Biochemist: Which surface does the binder cover? The target is a lipocalin/cytosolic fatty-acid binding domain-containing protein from Pteromalinae, and we start with a 65-residue minibinder.

Target: MSRCRRITLVALAALATCSIVCEAQTANFEGTKIVDLNQFVGDWYIVASTPASGTSVNKCGHFVVKKLSENTFAMKYTAVSHKRNSPVVFNANGTVGDDVTETWQLEGSTKFIGPIKQIIIEGNYDSYLATVLSGEKTANFANHRIAMIWSRDKRLSSFVVDKLKRKLSQYANKKDIFTIDQSSC

Starting binder: MSKKKEKKIAKRAIKEAALEAAVEELKKLLKAKKDGKMSSKEVIKELKEFIREAEDMFDLMFGDD

In silico complex, binder last:
């Protein structure tokens, strides 16, 4: 009797295991990384991004991320406009939703952009992230995507950058992911 | 739909939202001036800064044309 129950329980566990594996495979095949806010905090330099024209207008792209709660954070972006030769600054609050996405809400004069969704395609929080931004589903911006490469260091090897560009290629044309100048910052 | 058309549609929608936000900002600044909290010079300065910041964000998202 107990041997028959163990065999039945093993069969049920095998079916549950298969179901869990199928779910995990689906999530992993979408190429998203679980957001770990405790590891996301701190300084990040943007070493490459789309749009190509957009990257040519800024240098020294830099985010500072501060944790506010278990699932919320603040961030500040700073850069230098090539066009104006003067600072670019914006602030946002972020929320980690469903463990795989961030939703950013820009503050102040840039609030009109509306909510931004970020997903992390690949990364090592100690070194680099490859991410994609898009607008929320209900806005025309939702069909426009920004790809970015984040780095803890101002320099990231061209080998790593090229690898990350290939990972991002399903979301943006690789040739449109332009190097952002970090050399005089 | 091509990615070029999607970018153009998004760019137009965001530009319209930026113009609406600038109108609301101007209304806010003119009320502060009417209430004696801001001078005309301060209103102009704040509006110019608002527009510059909006343009910087637009350029970041879509690039300059």

Structural biologist: The binder's two helices lie across the target's strand residues Tyr77, Val88 and Phe90, a short helix bearing Phe112 and Ile113, and loops carrying Lys83, Arg84, Ser109, Phe141 and His144. All structures here are modelled, and every effect on binding is computed from them rather than measured.

Biochemist: With the starting binder as the template, what do aspartate 56 to glutamate and aspartate 64 to glutamate do?

Structural biologist: Asp56, in the second helix, forms a salt bridge with the target's Arg84 and rests on Val88, while Asp64, in the tail, only grazes the target. The mutant is a poorer predicted binder. Glu56 touches both residues but loses the bridge, which the binder's Asp59 picks up. The longer side chain may fit less well, though two substitutions share the result.

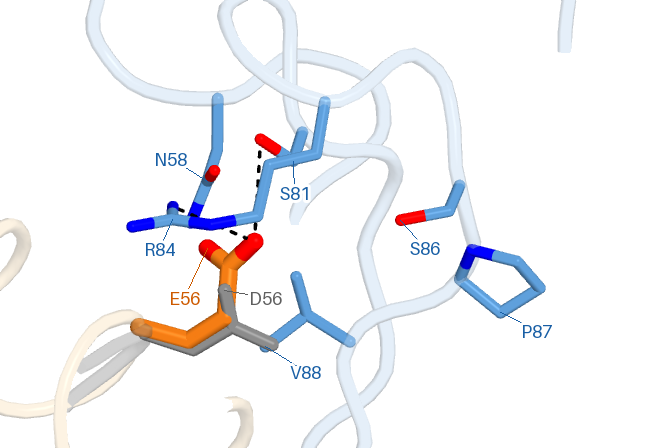
Aspartate 56 to glutamate near the target's Arg84 and Val88, with the old side chain gray, the new one orange and target residues blue. Only one of the repeated predictions is pictured each time, with dashes for its possible hydrogen bonds; the text follows the consensus of the predictions, so the two can differ.

Biochemist: What about phenylalanine 50 to tyrosine?

Structural biologist: Phe50, in the second helix, lies against the target's Ser109. Predicted affinity falls. Tyr50 keeps that contact, while the binder's Ala21 loses touch with the target's Phe112. The added hydroxyl finds no apparent partner, but the contacts offer little further explanation.

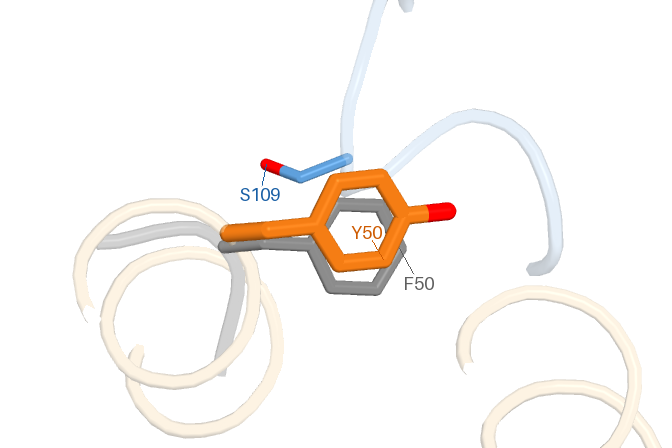
Phenylalanine 50 to tyrosine beside the target's Ser109.

Biochemist: And lysine 7 to glutamine, alanine 18 to valine, phenylalanine 50 to serine and glycine 63 to threonine?

Structural biologist: Lys7, Ala18 and Phe50 meet the target's His144, Phe112 and Ser109 respectively, and Gly63 skims Pro51 and Ser53. This mutant is far less likely to bind, by the model. It has no reliable placement on the target, so there are no new contacts to interpret and no single substitution to blame.

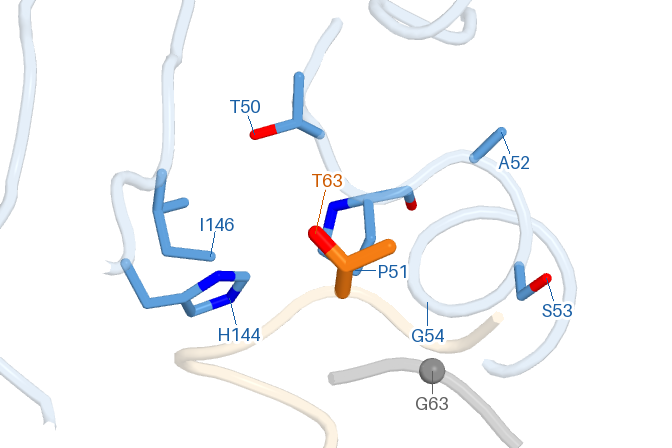
Glycine 63 to threonine, overlaid on the template's pose near the target's Pro51, Ser53 and His144.

Biochemist: How about lysine 7 to phenylalanine, arginine 52 to glutamate, phenylalanine 62 to methionine and aspartate 64 to leucine?

Structural biologist: Lys7 touches the target's His144, Arg52 sits against the like-charged Arg84, Phe62 contacts Phe141 and His144, and Asp64 is barely engaged. The combination is predicted to strengthen binding and becomes the template. Glu52 forms a salt bridge with Arg84, Phe7 lies on His144, Leu64 meets Lys83, and Met62 just brushes Ile113. The binder's Met57 and Phe58 also reach the target's Phe112. Turning repulsion into attraction is a plausible reason, but it is not isolated.

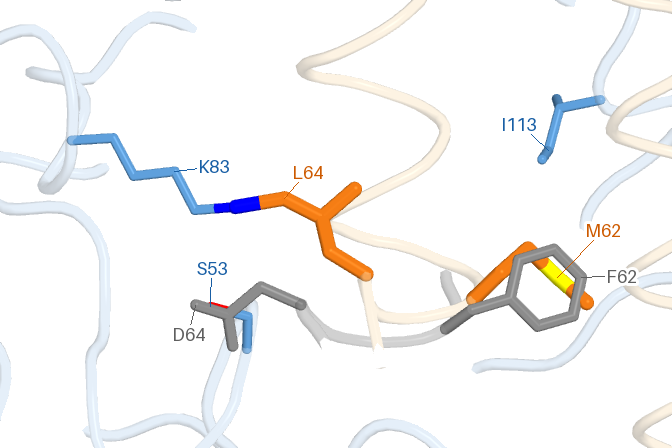
Aspartate 64 to leucine and phenylalanine 62 to methionine near the target's Ser53, Lys83 and Ile113, with the old binder overlaid on the new pose.

Biochemist: What does lysine 3 to arginine do?

Structural biologist: Lys3, early in the first helix, touches the target's Asn143. Predicted affinity is essentially unchanged, and the template stays. Arg3 makes the same contact with the same charge, so the two seem interchangeable at this edge.

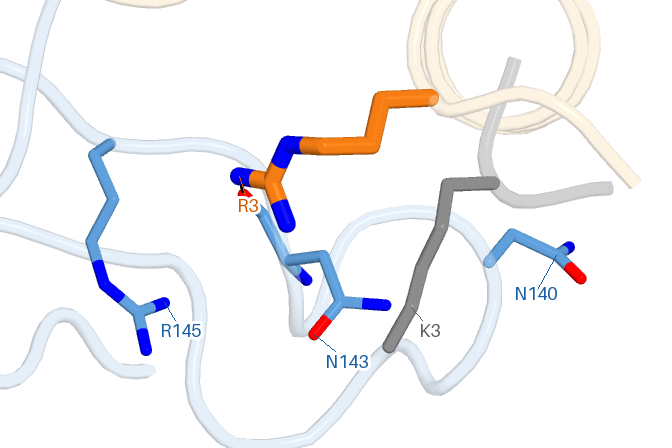
Lysine 3 to arginine near the target's Asn140, Asn143 and Arg145.

Biochemist: And isoleucine 14 to threonine with alanine 18 to methionine?

Structural biologist: Both sit in the first helix, a turn apart, against the target's Phe112. The mutant is superior by the score, so both substitutions carry forward. Thr14 and Met18 still contact that ring. A flexible methionine may cover it better while its smaller neighbour makes room, although neither change is seen alone.

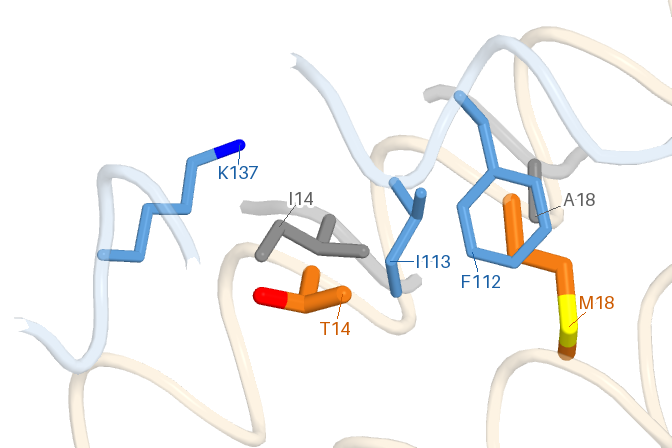
Isoleucine 14 to threonine and alanine 18 to methionine by the target's Phe112 and Ile113.

Biochemist: What happens with alanine 54 to leucine and leucine 64 to glycine?

Structural biologist: Ala54, in the second helix, faces the target's Phe112, and Leu64 now rests on Pro51. Predicted affinity falls sharply. Leu54 touches Ser109 as well as Phe112, but the binder's Thr14, Met57 and Phe58 all lose the ring, and Gly64 only skims the Pro51 loop. Leucine may wedge the surfaces apart, though the tail change could contribute.

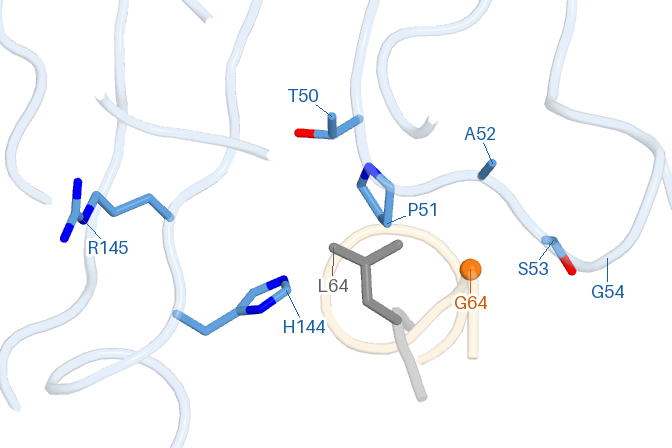
Leucine 64 to glycine beside the target's loop from Pro51 to Gly54.

Biochemist: Take lysine 3 to glutamate and aspartate 56 to glutamine.

Structural biologist: Lys3 has no consistent partner in this template, and Asp56 bridges to the target's Arg84. The mutant is about level by the score and is not kept. Glu3 hydrogen-bonds to the target's backbone at Ala142 and Asn143, and Gln56 to Ser86. The binder's Glu55 and Asp59 pair with Arg84, perhaps making up for the lost bridge.

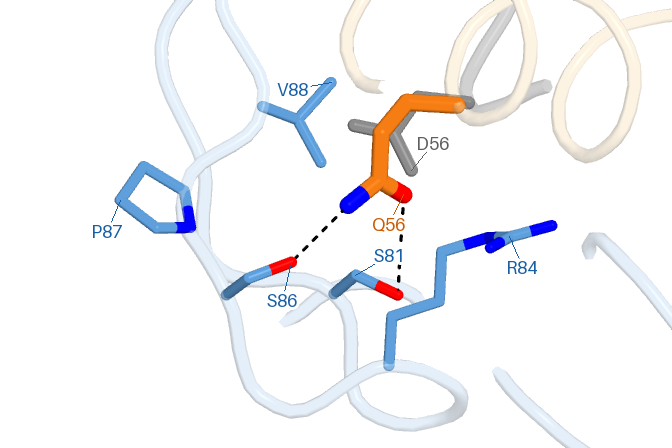
Aspartate 56 to glutamine near the target's Arg84, Ser86 and Val88.

Biochemist: What about reverting methionine 62 to phenylalanine?

Structural biologist: Met62, at the end of the second helix, touches the target's Thr138. The model finds binding about equally likely, so methionine stays. Phe62 contacts His144, while the binder's Phe58 leaves the target's Phe112 and Met61 leaves Ile116. This looks like an even trade, suggesting that position 62 did not drive the earlier gain.

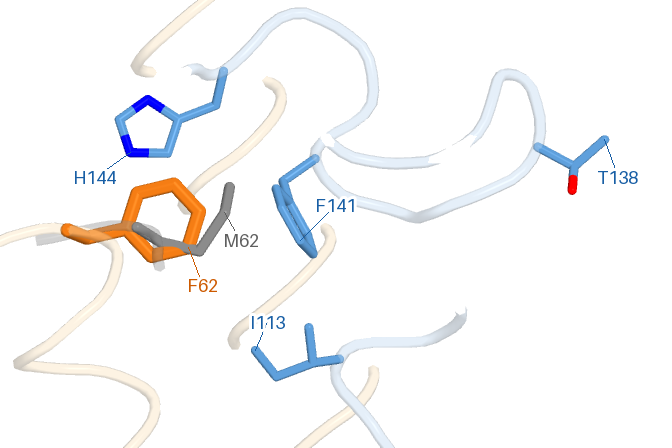
Methionine 62 to phenylalanine near the target's Thr138, Phe141 and His144.

Biochemist: And lysine 4 to tyrosine, phenylalanine 7 to tryptophan, alanine 10 to glutamate and methionine 18 to tyrosine?

Structural biologist: Along the first helix, Lys4 has no regular contact, Phe7 meets the target's His144, Ala10 grazes Lys137 and Phe141, and Met18 covers Phe112. This is a much poorer predicted binder. Glu10 gains hydrogen bonds to the target's Asn143, Trp7 and Tyr18 keep the old partners, and Tyr4 stays unengaged, but the binder's Met57 loses Phe112. The larger side chains may disturb the packing more than new polar contacts can repay.

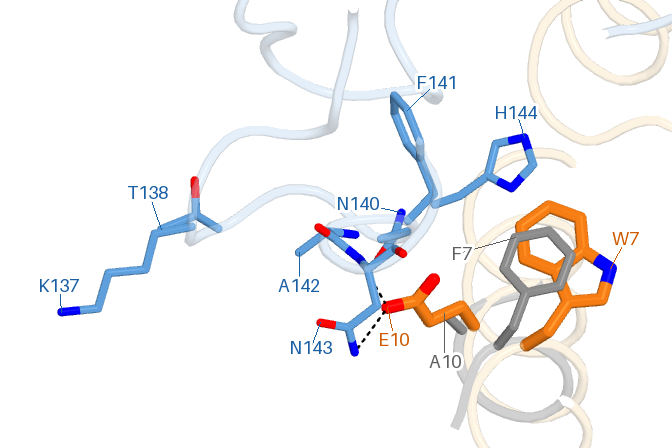
Alanine 10 to glutamate and phenylalanine 7 to tryptophan near the target's Phe141, Asn143 and His144.

Biochemist: What does alanine 54 to valine do alone?

Structural biologist: Ala54 presents just a methyl group to the target's Phe112. The substitution is predicted to weaken binding greatly. Val54 touches Ser109 too, as leucine did, so the likely problem is crowding. Valine's branching also suits a helix less well.

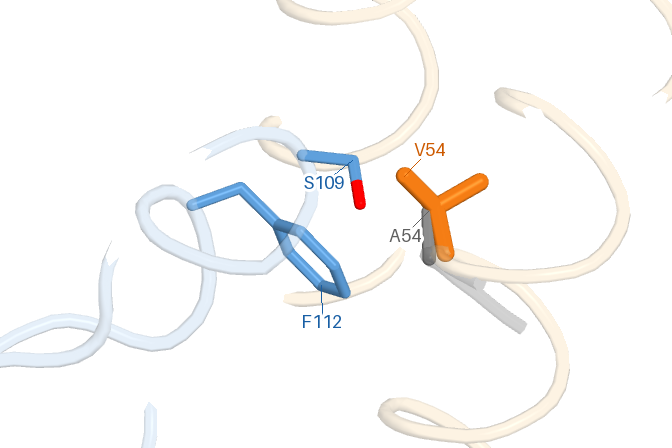
Alanine 54 to valine beside the target's Ser109 and Phe112.

Biochemist: How about phenylalanine 7 to tryptophan, glutamate 53 to glutamine, aspartate 56 to alanine and aspartate 65 to glutamate?

Structural biologist: Phe7 lies on the target's His144, Glu53 hydrogen-bonds to Ser109, Asp56 pairs with Arg84, and Asp65 hardly reaches Gly54. The mutant is markedly inferior by the score. Gln53 switches to the target's backbone at Pro87 and Val89, and the binder's positions 52 and 56 both lose their bridges to Arg84. Glu55 and Asp59 take over there, and Glu65 pairs with the target's Lys83. The rearranged network may be poorer, but Trp7, still on His144, is again a suspect.

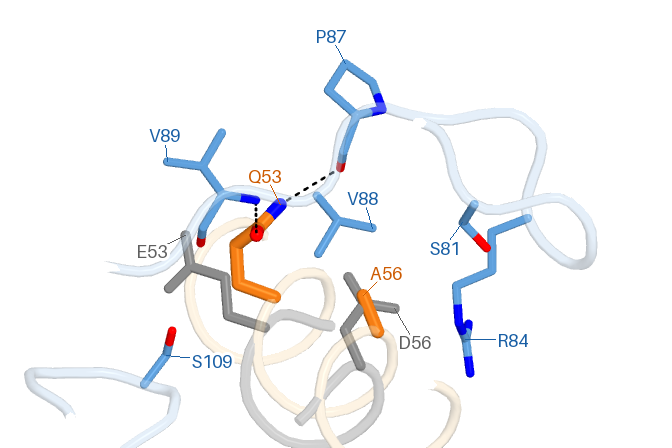
Glutamate 53 to glutamine and aspartate 56 to alanine near the target's Arg84, Val88 and Ser109.

Biochemist: What about leucine 60 to phenylalanine?

Structural biologist: Leu60, late in the second helix, touches the target's Phe90. Predicted affinity rises, and this mutant becomes the template. Phe60 keeps Phe90 and also reaches Tyr77, Leu133 and Met148. The ring appears to fill a hydrophobic pocket among the strands that leucine leaves partly empty.

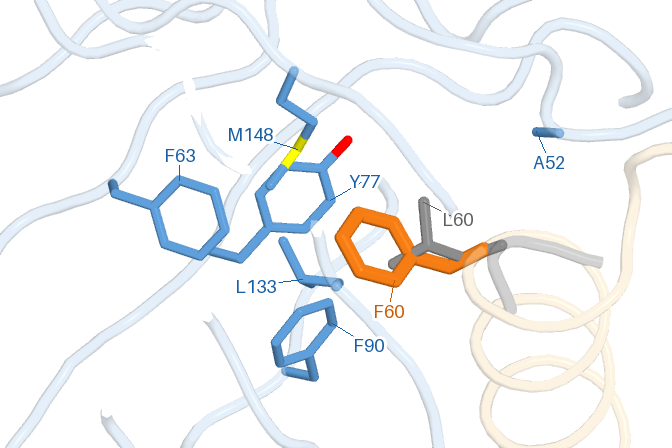
Leucine 60 to phenylalanine among the target's Tyr77, Phe90, Leu133 and Met148.

Biochemist: And glutamate 6 to aspartate, alanine 21 to isoleucine, phenylalanine 58 to asparagine and methionine 61 to glutamate?

Structural biologist: Glu6 and Ala21 only brush the target's Phe141 and Phe112 respectively. Phe58 rests on Phe112, and Met61 nestles among Ile113, Ile116, Ser134 and Ile146. By the model, the mutant is much less likely to bind, and its position on the target is uncertain. Putting a charge among isoleucines and removing an aromatic contact could each be costly, but their effects cannot be separated.

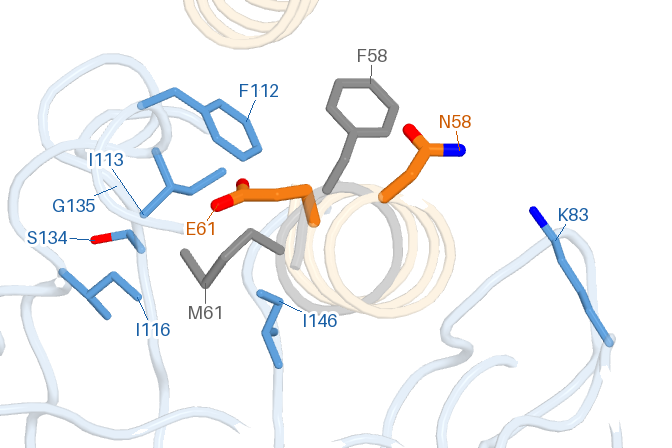
Methionine 61 to glutamate and phenylalanine 58 to asparagine, overlaid on the template's pose near the target's Phe112, Ile113, Ile116 and Ile146.

Biochemist: What do leucine 64 to alanine and aspartate 65 to asparagine do?

Structural biologist: Leu64 here contacts the target's Pro51, His144 and Asp176, while Asp65 grazes Gly54 and His144. Predicted binding holds about steady, and the template stands. Ala64 scarcely touches Val57, and Asn65 settles against Ser53. The tail's contacts seem replaceable.

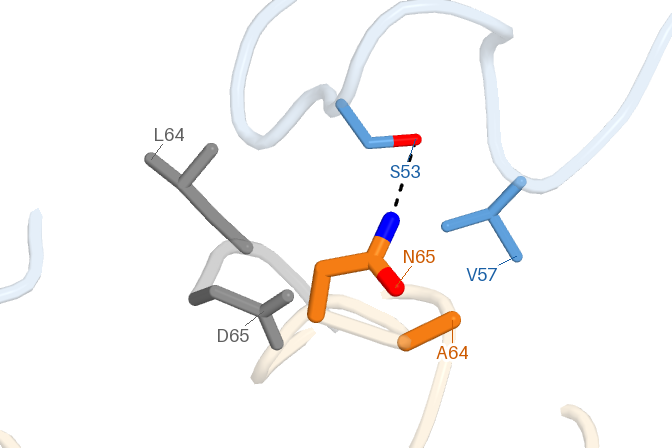
Leucine 64 to alanine and aspartate 65 to asparagine near the target's Ser53 and Val57, with the old binder overlaid on the new pose.

Biochemist: And phenylalanine 60 to valine?

Structural biologist: Phe60 sits among the target's Tyr77, Phe90, Leu133 and Met148. The result is a far poorer predicted binder. Val60 retains only Phe90. With phenylalanine ahead of leucine and valine well behind phenylalanine, filling this pocket seems to matter.

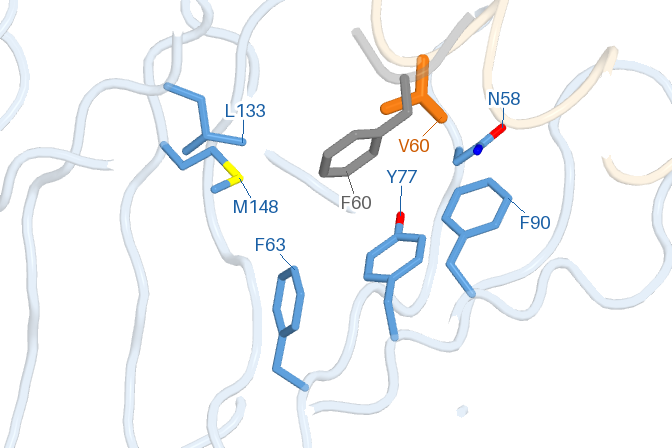
Phenylalanine 60 to valine among the target's Tyr77, Phe90, Leu133 and Met148.

Biochemist: What about alanine 54 to serine?

Structural biologist: Ala54 still lies against the target's Phe112. Predicted affinity barely moves, so alanine remains. Ser54 keeps the ring contact and hydrogen-bonds to the backbone of Ser109. Set beside valine and leucine, this suggests that size matters more here than polarity.

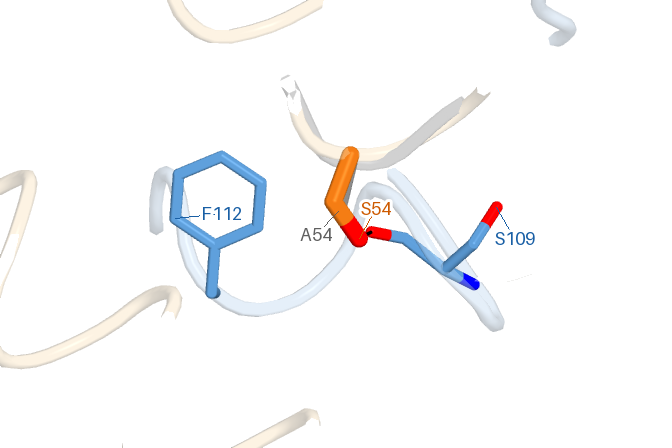
Alanine 54 to serine beside the target's Ser109 and Phe112.

Biochemist: And methionine 18 to tryptophan, alanine 54 to lysine, phenylalanine 58 to methionine and leucine 64 to tryptophan?

Structural biologist: Met18, Ala54 and Phe58 surround the target's Phe112, and Leu64 touches Pro51, His144 and Asp176. Together the substitutions are predicted to weaken binding severely. The binder shifts, and although Trp18, Lys54 and Met58 still reach Phe112, Met57 no longer does. Trp64 only skims the target's Ser53 and Lys83. Crowding at position 54 would fit the earlier mutants, but the other changes may contribute.

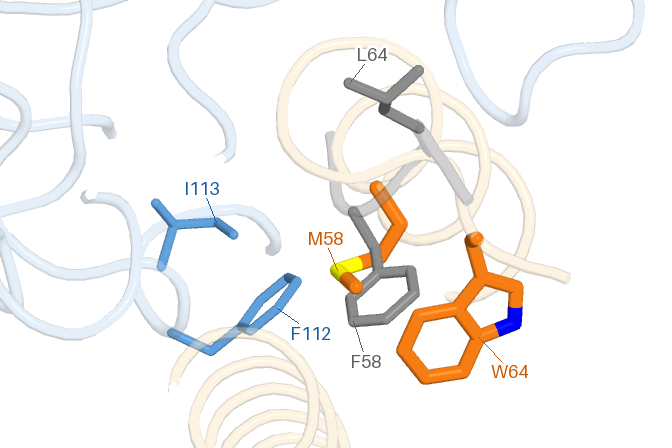
Leucine 64 to tryptophan and phenylalanine 58 to methionine, with the target's Phe112 and Ile113 drawn and the old binder overlaid on the new pose.

Biochemist: Which design is best overall?

Structural biologist: It is the template carrying Phe7, Thr14, Met18, Glu52, Phe60, Met62 and Leu64. It is a far better predicted binder than the start, and its interface is modelled with confidence.

Final binder: MSKKKEFKIAKRATKEAMLEAAVEELKKLLKAKKDGKMSSKEVIKELKEFIEEAEDMFDFMMGLD

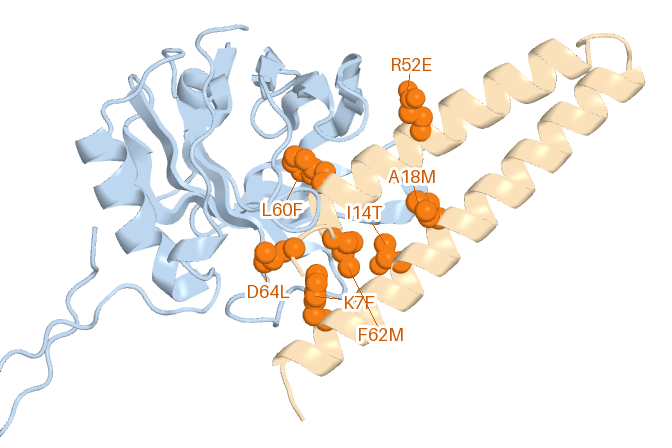
The whole final complex, with the target pale blue, the binder pale orange and side chains that differ from the start as orange spheres.

Biochemist: So what does this target want from a binder?

Structural biologist: The predictions favor an interface carried mainly by the second helix. The clearest preferences are phenylalanine at binder position 60, filling the pocket by the target's Tyr77 and Phe90, and a small alanine or serine at 54, against Phe112. Around that same ring sit the binder's Thr14, Met18, Met57 and Phe58, while Met61 suits the target's nearby isoleucines and Phe7 meets Phe141 and His144. That support rests on contacts and combined substitutions, as does the case for acidic residues at 52, 56 and 59 facing the target's Arg84 and Lys83, and for Glu53 beside Ser109. Binder positions 3, 62 and the tail look more forgiving.

The predictions argue against anything larger than serine at 54, valine at 60 and tyrosine in place of Phe50. Less certainly, they disfavor a positive charge at 52, a charge at 61, tryptophan at 7 and large aromatic rings at 18.